The target was a response regulator from Bacteroidota, possibly a single domain of it.

Target sequence: MQQTLVGERKFFTSKPQYNWQGKVIVIAEDVDTNYLLLKSILADTHAQIFWARDGEEVISICEQNRKVDIVLMDIQMPKINGYDATAIIKNKFPGIIVIAQTAYAMPNDNVRCFEAGCDDYISKPINSTLLLQKIDSHLSAKVR

Starting minibinder: DEEEAKEQMELENIAQMKELAKKRAKSAKQKKAVEKLRKLYLKAKKLLAAKNTKKFKKIIKKFMAEFEKFLAQ

A model of the two together, with the target as the first chain:
Amino acid sequence: MQQTLVGERKFFTSKPQYNWQGKVIVIAEDVDTNYLLLKSILADTHAQIFWARDGEEVISICEQNRKVDIVLMDIQMPKINGYDATAIIKNKFPGIIVIAQTAYAMPNDNVRCFEAGCDDYISKPINSTLLLQKIDSHLSAKVR
Amino acid sequence: DEEEAKEQMELENIAQMKELAKKRAKSAKQKKAVEKLRKLYLKAKKLLAAKNTKKFKKIIKKFMAEFEKFLAQ
């Protein structure tokens, strides 16, 4: 029962505080409220955020910014859809992690995401804790 | 249909933003902003139920502007 000093602080934090200073995240999203929600979830992480409103913008940002670490890719964007944009990005910039945002996640839909080159996926409505955990896992893996 | 599903998703997004703002608010100014966000959310919910798409979209824009102001604090 020897609890460290105020036992309640033994686990220190039940919700990790993420620090992604120096990391670049592109939010590929054509729905303004989805973007703002994602931006607000990431607000305290110190990551640099770019907004792309369609697949052409996502590709352009990745071409112009060699430091992109993560793309949060909405699969159903206008112009170039998210699967096609993912394939282009992964072919040109294989080091960029693409996390797909899907409206409904089923096992067969996961296969389509991975065939296009997505490194992970998350279903809508976005769970903020899960999103942060997934991003952290991929960023930690890149460091190794 | 796709447009109705998109509007429902937007309503859910601002519901989540409202709750995030509620959890983060500490100052009296921030708590007043949360109350304004709550009222805008309820108005958006009512307008969507009435299928008033035009006014719904206007209220969503007002909500987003207020939420961005809240985040800037």

All structures and effects on binding described here came from computation, not experiment.

## Trial 1: E10Q/I14Q

The paired edits E10Q/I14Q, in the binder's first helix, were predicted to impair binding severely. E10 had rested against target V31 and T33, while I14 only grazed T33. The variant could not be placed reliably, and neither edit could be blamed individually.

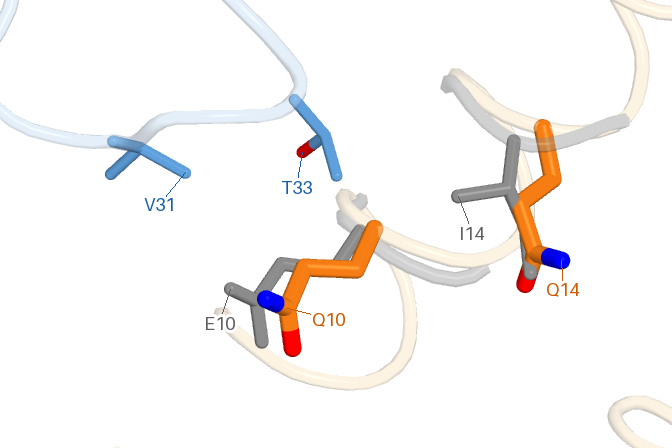
E10Q/I14Q near target V31 and T33, with old side chains gray, new ones orange and target residues blue. The close-ups each come from a single predicted structure, whose polar contacts are dashed; only those that persist from model to model count as bonds in the text.

## Trial 2: M17I

M17I, also in helix 1, gave a poorer predicted binder than the template, still the starting design. Methionine had reached target T33, L36 and L37; the shorter, branched isoleucine kept only the leucines. Binder E68 gained a salt bridge to target K39 but left L36, and binder L71 left target S40. Methionine's reach and flexibility probably suited this patch better.

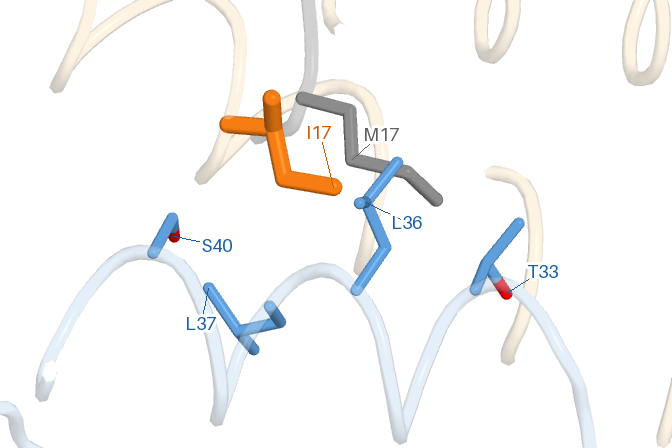
M17I with target T33, L36, L37 and S40.

## Trial 3: M64F

With M64F in helix 3, the design was far less likely to bind, by the model. M64 had lain across target D32, T33 and L36. No dependable pose emerged, perhaps because a rigid ring could not follow the surface as methionine did.

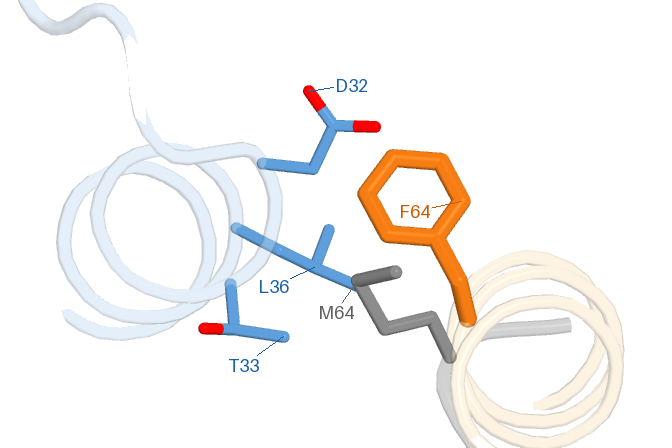
M64F with target D32, T33 and L36.

## Trial 4: M17W

M17W made a much poorer predicted binder. Methionine's fit against target T33, L36 and L37 gave way to an uncertain pose. Since both isoleucine and tryptophan fell short, shape seemed to matter here beyond hydrophobicity alone.

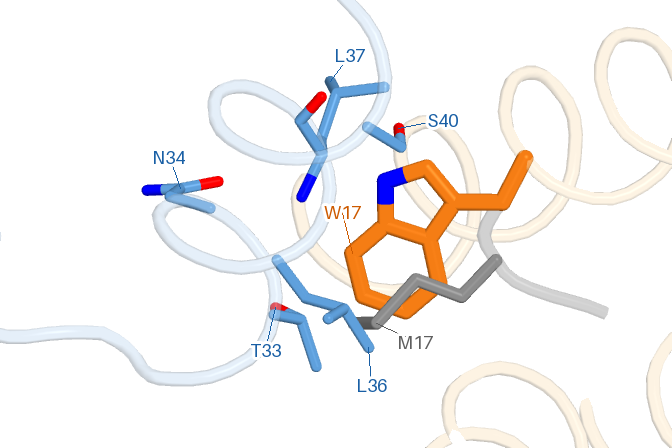
M17W with target T33, N34, L36, L37 and S40.

## Trial 5: N13Q/I60T

N13Q/I60T was predicted to impair binding. In helix 1, Q13 kept asparagine's hydrogen bonds to target T33 and N34 and its packing against them and L37, and added a bond to the N34 backbone. Position 60, in helix 3, only brushed T33 before and after. These contacts did not explain the decline.

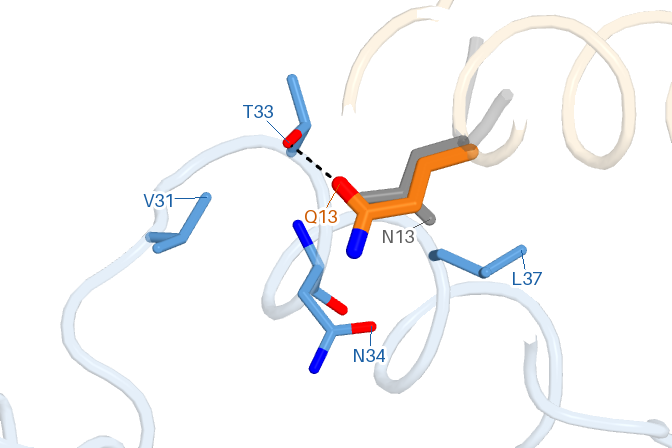
N13Q with target V31, T33, N34 and L37.

## Trial 6: R24L

The helix 1 edit R24L left the design less likely to bind, by the model. Arginine had hydrogen-bonded to the backbone of target S40, which a leucine side chain cannot do; L24 merely skimmed target R9. Binder L20 settled against S40, apparently without making up the loss.

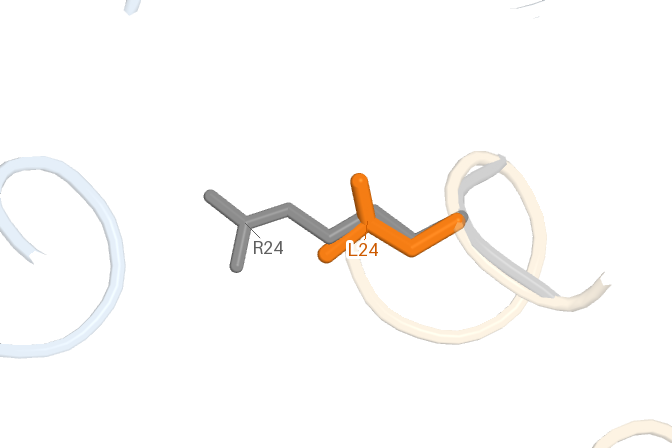
R24L, with the old binder overlaid on the new pose and no target residue close enough to draw.

## Trial 7: L20Y

L20Y, in helix 1, yielded a poorer predicted binder. Tyrosine pressed against target S40, which leucine had hardly reached, but binder R24 lost its backbone hydrogen bond there. Binder E10 also lost its packing on target V31, and binder N13 its packing on target N34. The large ring may have displaced the helix.

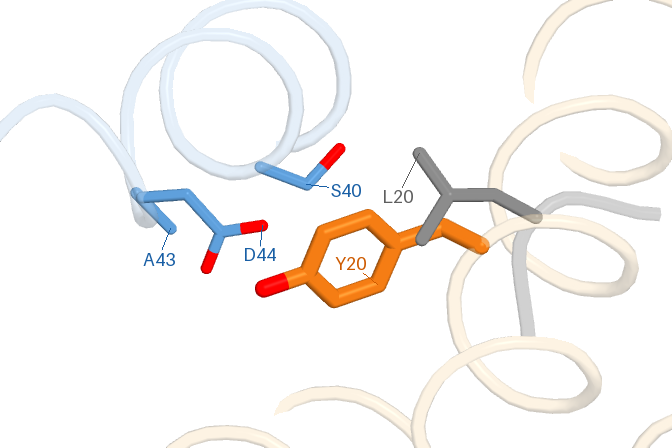
L20Y with target S40, A43 and D44.

## Trial 8: N13S

N13S was predicted to improve binding and became the template. Serine kept the hydrogen bond to target N34 and the packing on T33, but gave up the hydrogen bond to T33. Binder I14 now met T33, and binder Q16 hydrogen-bonded to the backbone of target I126. The smaller side chain may have let its neighbors settle closer.

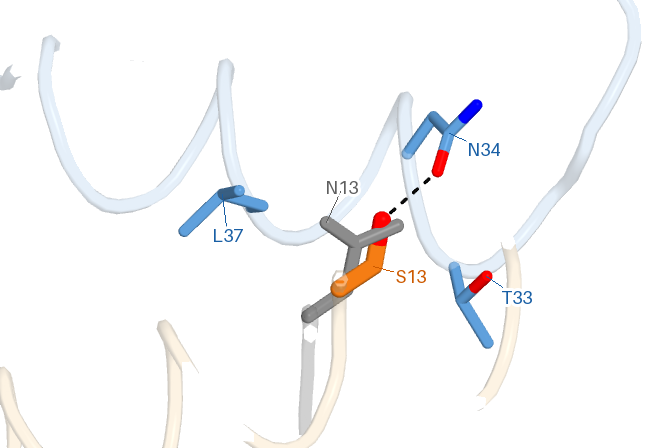
N13S with target T33, N34 and L37.

## Trial 9: E12T

E12T left predicted binding essentially unchanged and was not kept. Both side chains only grazed target P125, consistent with a peripheral position on helix 1. Binder Q16 lost its contact with P125 at no evident cost.

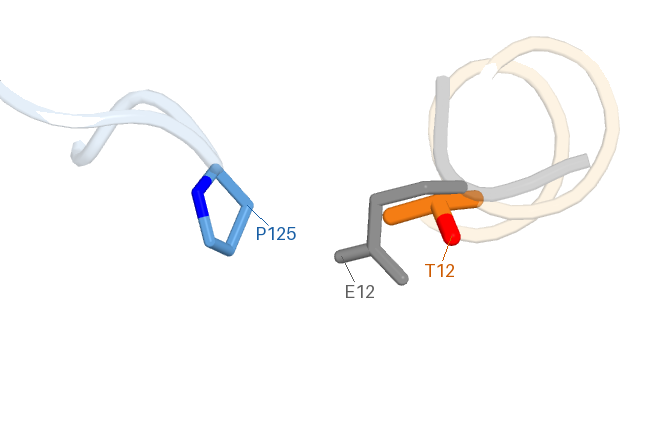
E12T with target P125.

## Trial 10: E10L

After E10L, the design was much less likely to bind, by the model. Glutamate had lain against target V31 and T33, whereas the leucine variant had no trustworthy pose. This site may have needed a polar tip near the threonine hydroxyl.

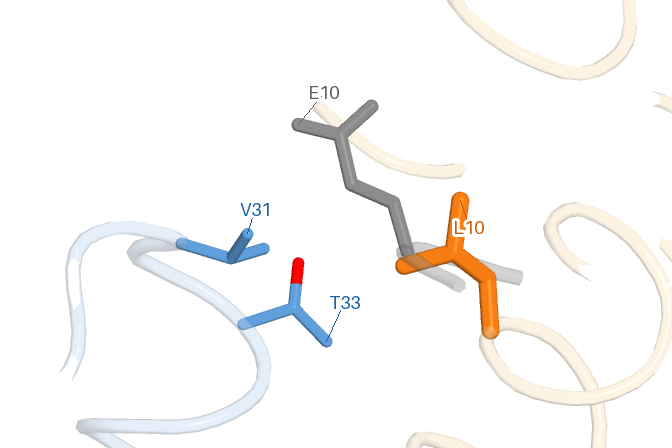
E10L with target V31 and T33.

## Trial 11: F67M

F67M, in helix 3, produced a better predicted binder and joined N13S in the template. Phenylalanine had touched target L36 and S40; methionine touched only L36. Binder R24 formed a salt bridge with target D44, while binder I14 and Q16 lost packing on target T33 and P125, respectively. Removing the ring possibly allowed a shift that favored the charge pair.

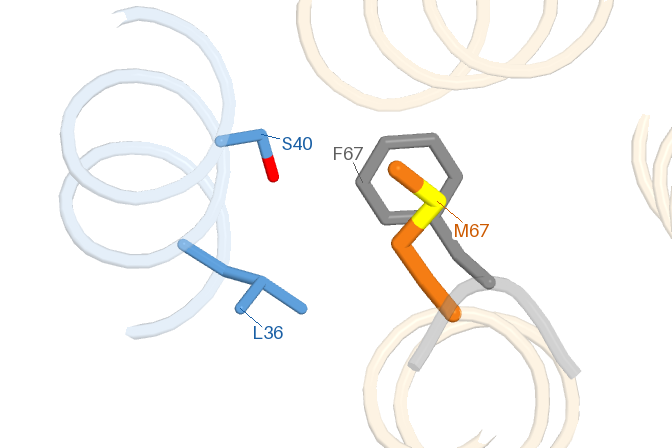
F67M with target L36 and S40.

## Trial 12: S13F/I60T

Together, S13F/I60T were predicted to impair binding. Phenylalanine covered target T33, N34 and L37 but could not retain serine's hydrogen bond to N34, and binder K6 lost target V31. Position 60 stayed marginal. The missing bond was a plausible cause, but I60T, shared with trial 5, could have contributed to both declines.

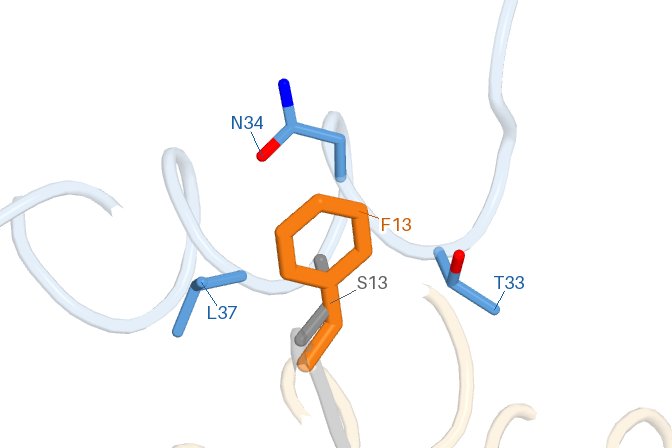
S13F with target T33, N34 and L37.

## Trial 13: E68F

A poorer predicted binder resulted from E68F in helix 3. Glutamate had packed against target L36, which the ring scarcely reached, and binder K6 again lost target V31. With target K39 nearby, a flexible acidic side chain probably suited this position better.

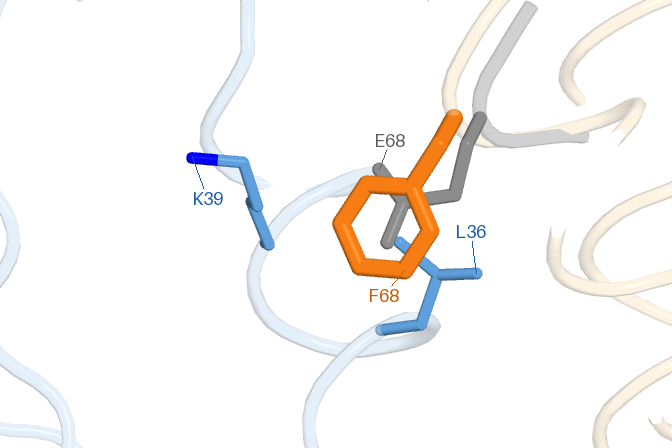
E68F with target L36 and K39.

## Trial 14: L20E/E68G

The L20E/E68G variant was less likely to bind, by the model. In the template, L20 lay against target S40 and I41. E20 kept I41, lost S40, and gained a salt bridge to target K15 and a hydrogen bond to target S128. G68 all but lost target L36, and glycine tends to destabilize helices. Either edit could have been responsible.

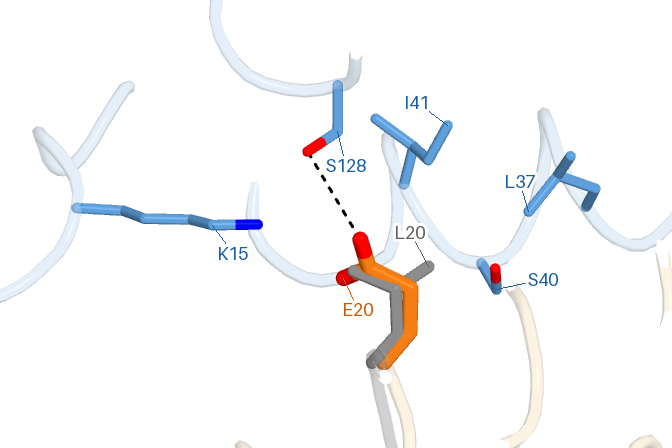
L20E with target K15, L37, S40, I41 and S128.

## Trial 15: K6F/S13N

K6F/S13N was predicted to improve binding, and both edits entered the template. In helix 1, F6 packed against target V31 as lysine had, offering a fully nonpolar partner for the valine. The restored N13 hydrogen-bonded to both target T33 and N34, and binder E10 gained a hydrogen bond to T33. Serine had beaten asparagine earlier, which hinted at a benefit from F6, but the template had changed and neither edit was isolated here.

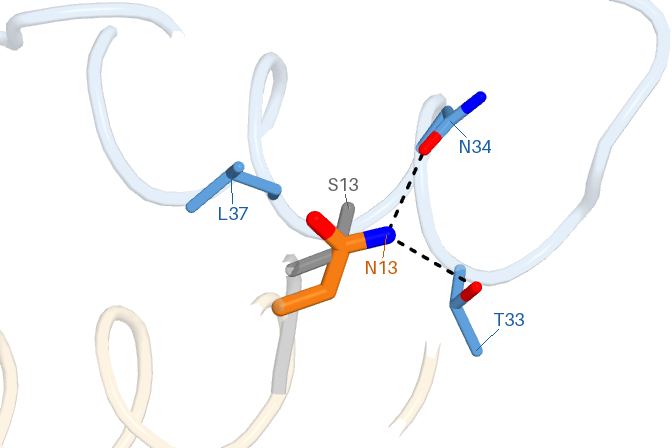
S13N with target T33, N34 and L37.

## Trial 16: E10Q

E10Q made little difference to predicted binding and was not adopted. Glutamine kept the packing on target T33 without glutamate's hydrogen bond, so neither that bond nor the charge appeared essential. This cast suspicion on I14Q in trial 1, although the templates differed.

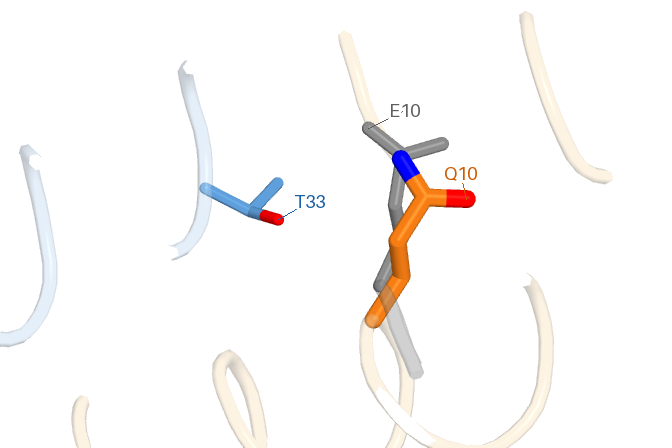
E10Q with target T33.

## The resulting design

The best design came from trial 15 and differed from the start by K6F/F67M. It had a confidently modelled interface and was a far better predicted binder than the starting design.

Final sequence: DEEEAFEQMELENIAQMKELAKKRAKSAKQKKAVEKLRKLYLKAKKLLAAKNTKKFKKIIKKFMAEMEKFLAQ

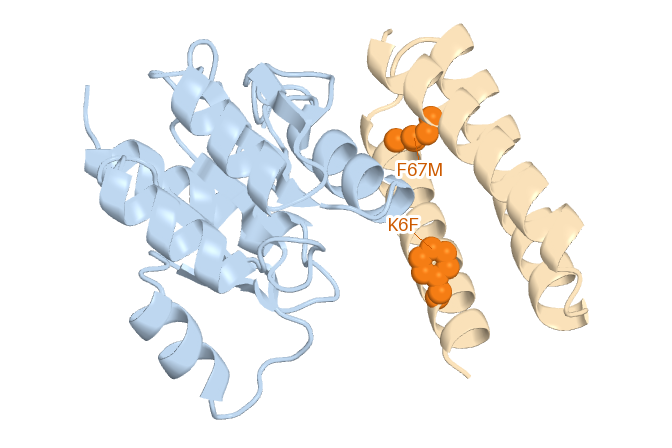
The final complex, with the target pale blue, the binder pale orange and the side chains changed from the start as orange spheres.

## What the target wanted

The predictions favored binder helices 1 and 3 lying against the target's largely helical surface from V31 to D44. Flexible, nonpolar side chains suited its center: binder M17 on target L36 and L37, M64 on D32, T33 and L36, and M67 on L36. Around these, binder F6 covered target V31, and L20 met S40 and I41. Binder M9, Q16 and L71 also made contact but were never varied.

Polar residues were favored alongside this core: asparagine or serine at binder position 13 to hydrogen-bond with target N34, and glutamate or glutamine at 10 beside target T33. Binder R24 and E68 supplied charges complementary to target D44 and K39.

The predictions argued against aromatic rings at binder positions 17, 20, 64, 67 and 68, isoleucine at 17, and leucine at 10 or 24. Additional hydrogen bonds or salt bridges did not by themselves ensure a better predicted binder.